Scientist: A methionine on a helix of our target, Spiroplasma dihydrofolate reductase, meets tyrosine, proline and phenylalanine rings from a 78-residue minibinder.

The target is: MIKLIWAQTKSGIIGKDNKLPWKISQEMAFFKAMTINKAILMGRKTFEAIGSKALPDRQNFVLSSQNTSNSDNLEWIKDVNELIQKYKNNNKEDLMVIGGSQVYKLLFPFADELIVSIIKKDYDGDTKFPDLSFSDFRVYSEEEYDDFIVKKYERIF

The starting binder is: GLEDMKNKISKVFYIMGLRYDPEQFEALMKKVDAAETFEELKKVFEDYIEANAGKITEEDIEELYEKLDEYEEEYLNQ

This is the structural model for those sequences.
Amino acid sequence: MIKLIWAQTKSGIIGKDNKLPWKISQEMAFFKAMTINKAILMGRKTFEAIGSKALPDRQNFVLSSQNTSNSDNLEWIKDVNELIQKYKNNNKEDLMVIGGSQVYKLLFPFADELIVSIIKKDYDGDTKFPDLSFSDFRVYSEEEYDDFIVKKYERIF
Amino acid sequence: GLEDMKNKISKVFYIMGLRYDPEQFEALMKKVDAAETFEELKKVFEDYIEANAGKITEEDIEELYEKLDEYEEEYLNQ
Repeated sequence: MIKLIWAQTKSGIIGKDNKLPWKISQEMAFFKAMTINKAILMGRKTFEAIGSKALPDRQNFVLSSQNTSNSDNLEWIKDVNELIQKYKNNNKEDLMVIGGSQVYKLLFPFADELIVSIIKKDYDGDTKFPDLSFSDFRVYSEEEYDDFIVKKYERIF
Repeated sequence: GLEDMKNKISKVFYIMGLRYDPEQFEALMKKVDAAETFEELKKVFEDYIEANAGKITEEDIEELYEKLDEYEEEYLNQ
């Protein structure tokens, strides 16, 4: 399955000055739990923001026009077509799309699920989640944590 | 200044949380926020490395000490 995962404020803020505005261990632990032992897809800027190294125990795919050497659990790709074919209609393996904004936009038409953490406290920021219509999705799960709410959406059809 | 170094070290702790142990992240950020001098901030960073040396790779430990040296030099040179 293809799934988008992110955290935002109620107003859609996902970042400020190249960092998260919030400091919530439990949300970071949720992200790890949702992505561990899965394939993850990100853009080059997101890869740089996580320290320019593959996250451990996940197959990392980085979308970039640049030719860069692959390594264990890290593959550079120039387009998403092969990943979409592999993970679309695949009920046994998940591709977790972890950002940034352009990669979310690119994969959104193919997403089976959306997993969003809504941070309860309001924060100012300079980066928002893309303005995308969720009209083709319905909420199938809401789980409340101390500092955030996780909403899971599934594509209707 | 001190706030710039806090921002840089906060990014390092965010990355280390993503890679290894997210459960420490909030507590580390509180220690970073509470530091009133660079020496206090440096101690937070050094204490993290020492407490977690058995959980993180030797390569990452070397990089952490290299970053700390760079941040200290940058701070002292203003």

What surrounds that methionine?

Colleague: That is M28, in a hydrophobic patch with the target's L20, F31 and I50, bordered by its lysines K23, K32 and K53. The binder's first two helices cover the patch, and its fourth reaches K53. All structures and binding outcomes here are computational estimates, and none has been measured.

Scientist: Call the best binder so far the parent. Following Y14R, how does the candidate compare with it?

Colleague: It is predicted to bind far worse. The parent's Y14, on the first helix, rests against the target's L20 and M28. With arginine, no reliable pose emerges, probably because a charge suits that greasy surface poorly.

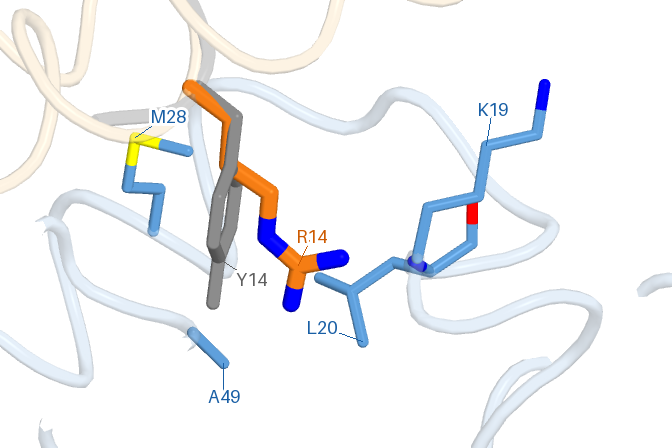
Y14R laid onto the parent's pose, with the old side chain gray, the new one orange, and target K19, L20, M28 and A49 blue. The close-ups each come from a single predicted structure, whose polar contacts are dashed; some don't hold up in repeat predictions, and the text doesn't count them.

Scientist: Should L18I, a turn further along, be considered a downgrade?

Colleague: Yes, a predicted downgrade. Leucine touches the target's F31 and I50. Isoleucine keeps I50 but trades F31 for M28 and L55, while binder residues F25 and E26 also lose contacts. Reaching F31 with the proper shape may matter.

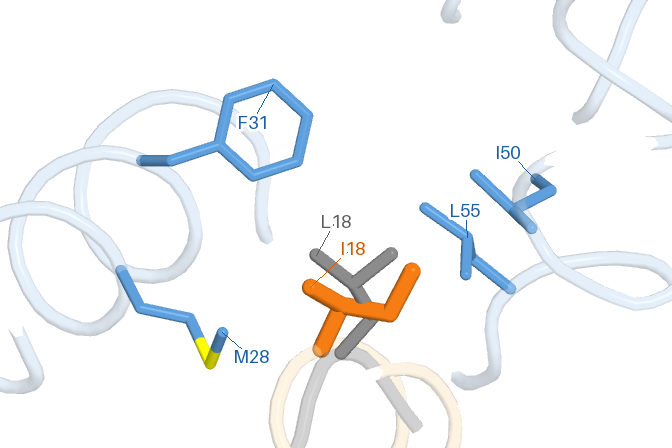
L18I with target M28, F31, I50 and L55.

Scientist: With I15L, does the binder become less sticky?

Colleague: Yes, far less sticky in the prediction. I15, also on the first helix, lies against the target's I50 and G51, whereas the leucine candidate has no dependable placement. The residues are similarly hydrophobic, so I suspect shape.

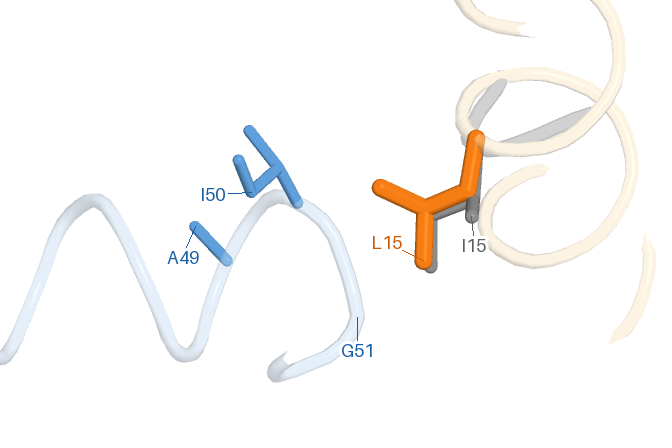
I15L laid onto the parent's pose, with target A49, I50 and G51.

Scientist: Is binding better after L18F, or not?

Colleague: No, it is computed to be much worse. Leucine fits against the target's F31 and I50, but phenylalanine leaves the pose uncertain. The ring may be too bulky there.

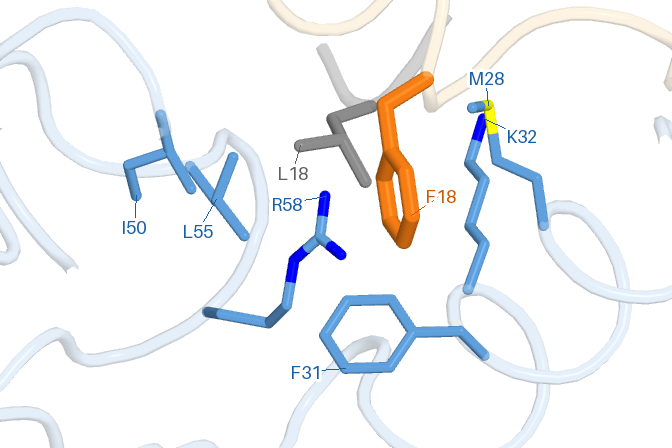
L18F laid onto the parent's pose, with target M28, F31, K32, I50, L55 and R58.

Scientist: After E26K, on the second helix, does binding go down?

Colleague: Yes, predicted binding falls steeply. E26 lies along the target's K23, I24 and S25, hydrogen-bonding with S25. Although the target's acidic D147 is nearby, lysine gives no trustworthy pose. Perhaps K23 repels it.

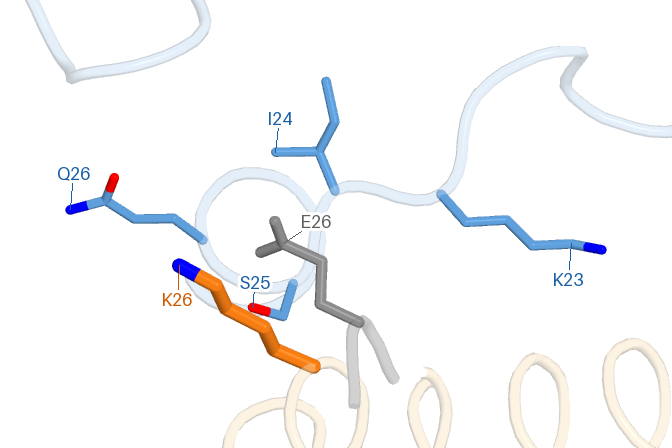
E26K with target K23, I24, S25 and Q26.

Scientist: How does M29G, on the same helix, compare with the parent?

Colleague: It is predicted to bind better, and becomes the parent. Methionine leans on the target's K23, which glycine only grazes, and the binder's S10 now hydrogen-bonds to that lysine. The binder's E26 gives up its packing against I24 and S25 and its bond to the S25 backbone. Removing bulk may let K23 settle more comfortably.

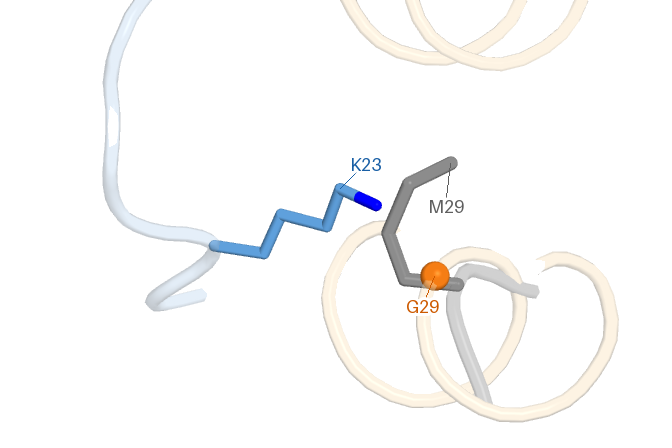
M29G with target K23.

Scientist: Is F25N a downgrade from this new parent?

Colleague: Yes, a large one, as modelled. F25, on the second helix, presses against the target's K23 and M28 while its backbone bonds to S25. Asparagine yields no convincing complex, presumably because a small polar group cannot replace the ring's packing.

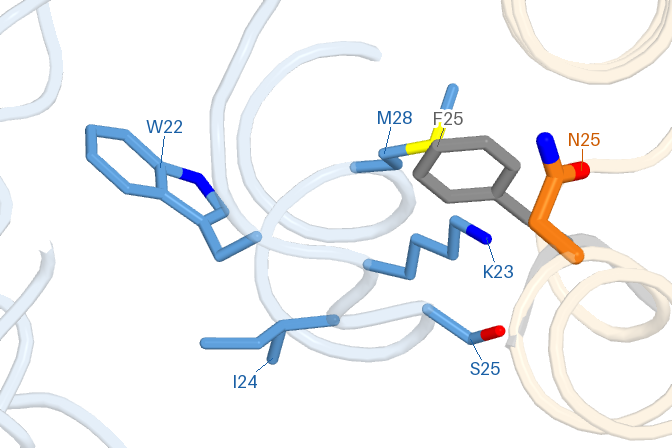
F25N with target W22, K23, I24, S25 and M28.

Scientist: Does E23Q make the binder less sticky?

Colleague: No, it is expected to be about equally sticky, so the parent stays. At this second-helix position, both residues bond to the target's S25 through their backbone, which may be why the charge matters little.

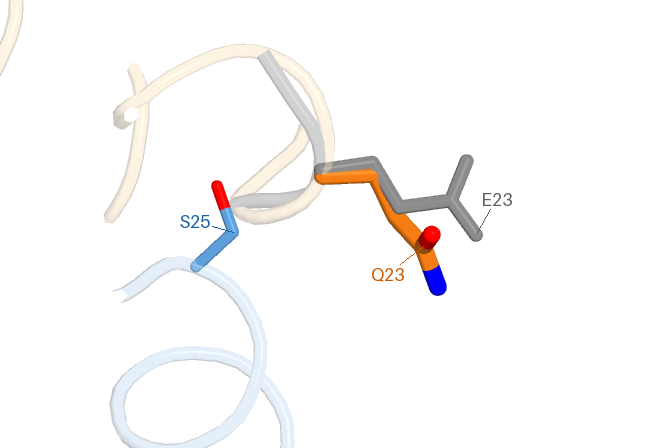
E23Q with target S25.

Scientist: Is binding better after I15Y?

Colleague: Not better; the prediction is essentially unchanged. Tyrosine covers the target's I50 and G51 as isoleucine does, though the binder's R19 loses its hydrogen bond to the backbone of target A54. There seems to be room for a ring, but the parent keeps isoleucine.

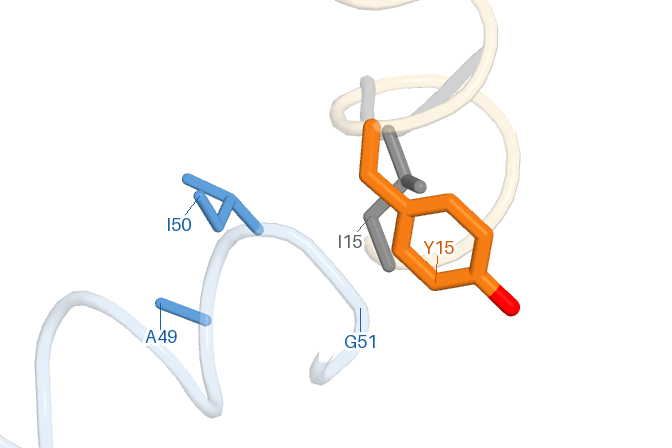
I15Y with target A49, I50 and G51.

Scientist: Does binding go down with I15N?

Colleague: Yes, computed binding goes down. Asparagine retains isoleucine's contact with the target's I50 but misses G51. A small polar side chain probably covers this surface less well.

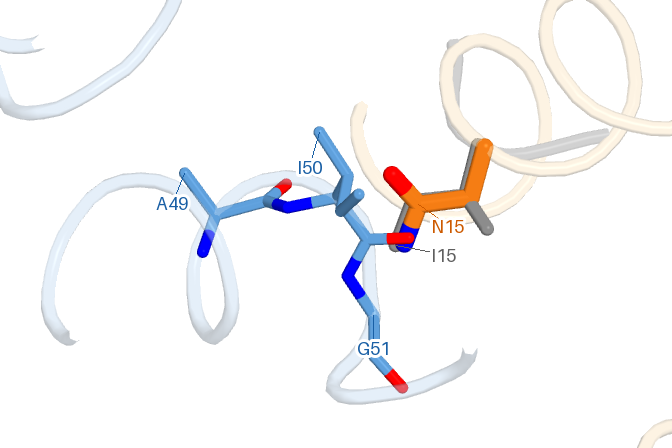
I15N with target A49, I50 and G51.

Scientist: How does I15L compare now that the parent carries M29G?

Colleague: It is again predicted to bind far worse. This time there is a pose, with leucine touching the target's I50 and G51 just as isoleucine does. The contacts do not explain the loss.

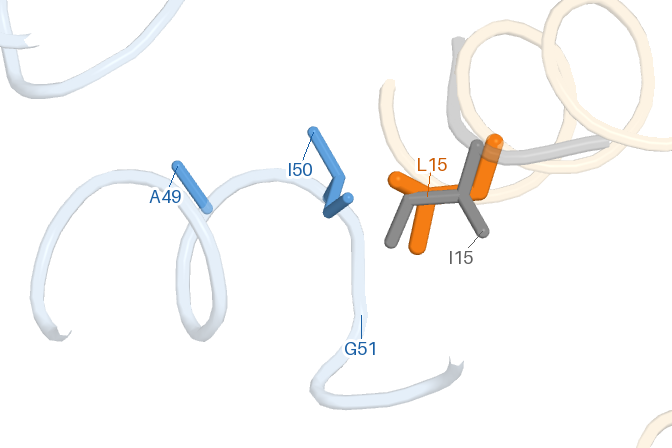
I15L with target A49, I50 and G51.

Scientist: And is L18F a downgrade from this parent?

Colleague: Yes, a severe predicted downgrade. Here L18 nestles against the target's M28, F31 and I50, and its backbone bonds to R58. Phenylalanine keeps only M28 and F31, and the bond from binder S10 to target K23 disappears too. The larger ring may shift the helix.

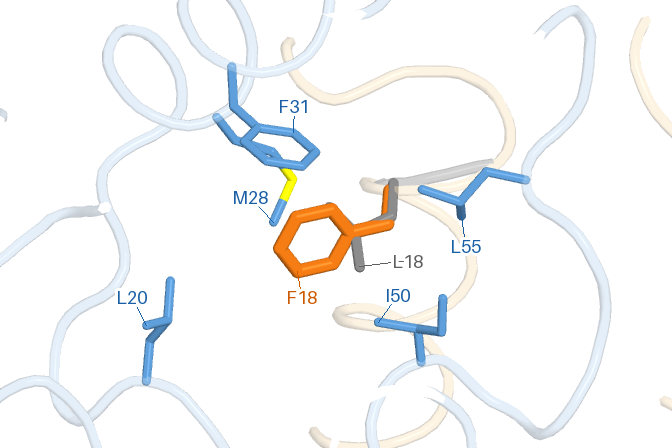
L18F with target L20, M28, F31, I50 and L55.

Scientist: With F25E, is the candidate less sticky?

Colleague: Yes, far less, by prediction. Where phenylalanine lies against the target's K23 and M28, glutamate leaves no credible binding arrangement. Any attraction to K23 apparently cannot make up for losing the ring beside M28.

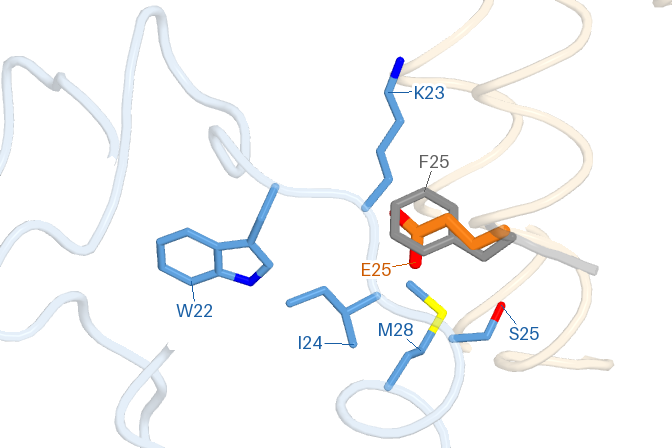
F25E laid onto the parent's pose, with target W22, K23, I24, S25 and M28.

Scientist: Does E26Y improve binding, or not?

Colleague: No, modelled binding is much worse. Tyrosine preserves the backbone bond to the target's S25 and removes the like charge near D147, but loses glutamate's contact with K23. That contact seems to outweigh the repulsion.

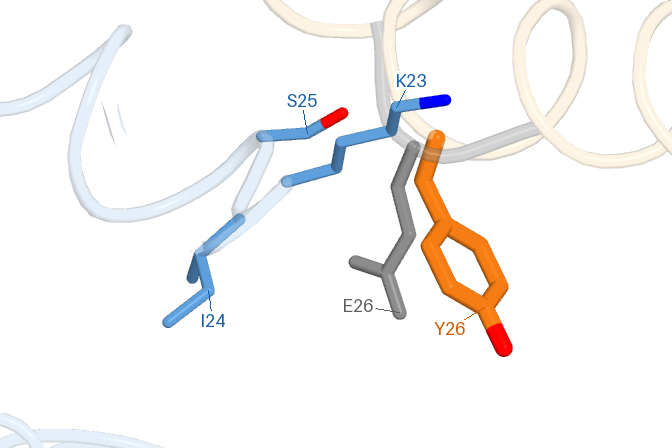
E26Y with target K23, I24 and S25.

Scientist: After E26L, does binding drop?

Colleague: Yes, it is predicted to drop sharply. Leucine likewise holds the backbone bond to the target's S25 and loses K23. With lysine, tyrosine and leucine all faring badly, I infer that this position benefits from a negative charge near K23.

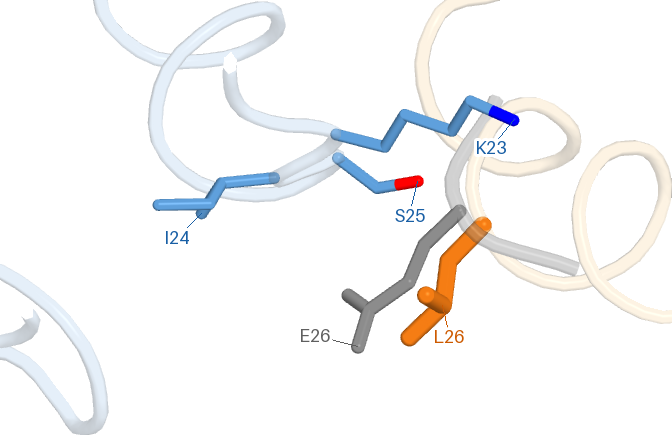
E26L with target K23, I24 and S25.

Scientist: Following F25W, how does the candidate compare with the parent?

Colleague: It is predicted to bind better, and the change is kept. Tryptophan retains phenylalanine's contacts with the target's K23, M28 and S25, and also reaches I24. The binder's S10 loses its hydrogen bond to K23, and its D33 loses a salt bridge to the same lysine. The broader ring's packing appears to more than compensate.

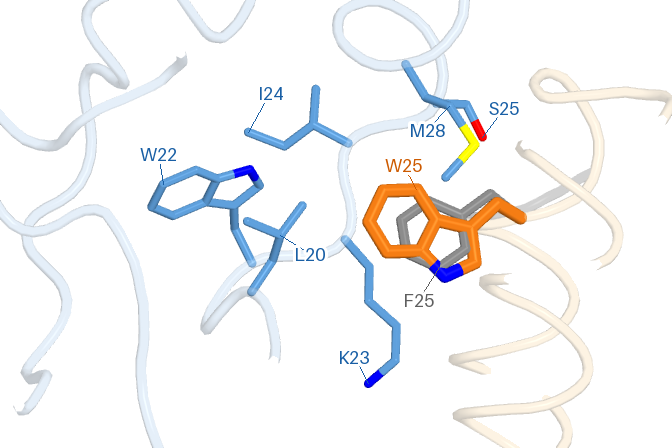
F25W with target L20, W22, K23, I24, S25 and M28.

Scientist: Which design comes out best overall?

Colleague: The one carrying M29G and F25W. It is predicted to bind far better than the starting binder, with a confidently modelled interface.

Its sequence is: GLEDMKNKISKVFYIMGLRYDPEQWEALGKKVDAAETFEELKKVFEDYIEANAGKITEEDIEELYEKLDEYEEEYLNQ

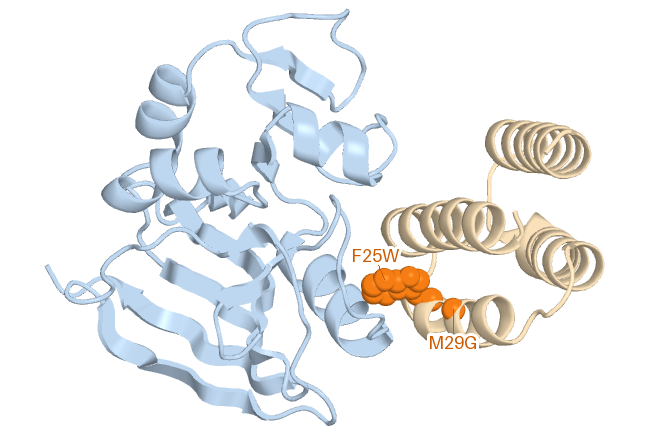
The final complex, with the target pale blue, the binder pale orange, and the changes F25W and M29G as orange spheres.

Scientist: So what does this target want from a binder?

Colleague: The predictions favor closely fitted hydrophobic side chains. On the binder's first helix, that means Y14 against target L20 and M28, L18 against M28, F31 and I50, and isoleucine or tyrosine at 15 over I50 and G51. On the second helix, they favor an aromatic at 25, preferably tryptophan, with glutamate at 26 and glycine over methionine at 29, all near target K23. Binder position 23 accepts glutamate or glutamine.

Around this core, the binder's P22 sits against target M28, A29 and K32, its R19 lies along K53 and P56, and its D60 and E63 form salt bridges with K53, though no candidate tests those positions.

The predictions disfavor arginine at binder position 14, leucine or asparagine at 15, isoleucine or phenylalanine at 18, small polar or acidic residues at 25, and giving up the acid at 26. Even on this greasy patch, one hydrophobic residue cannot be assumed to stand in for another.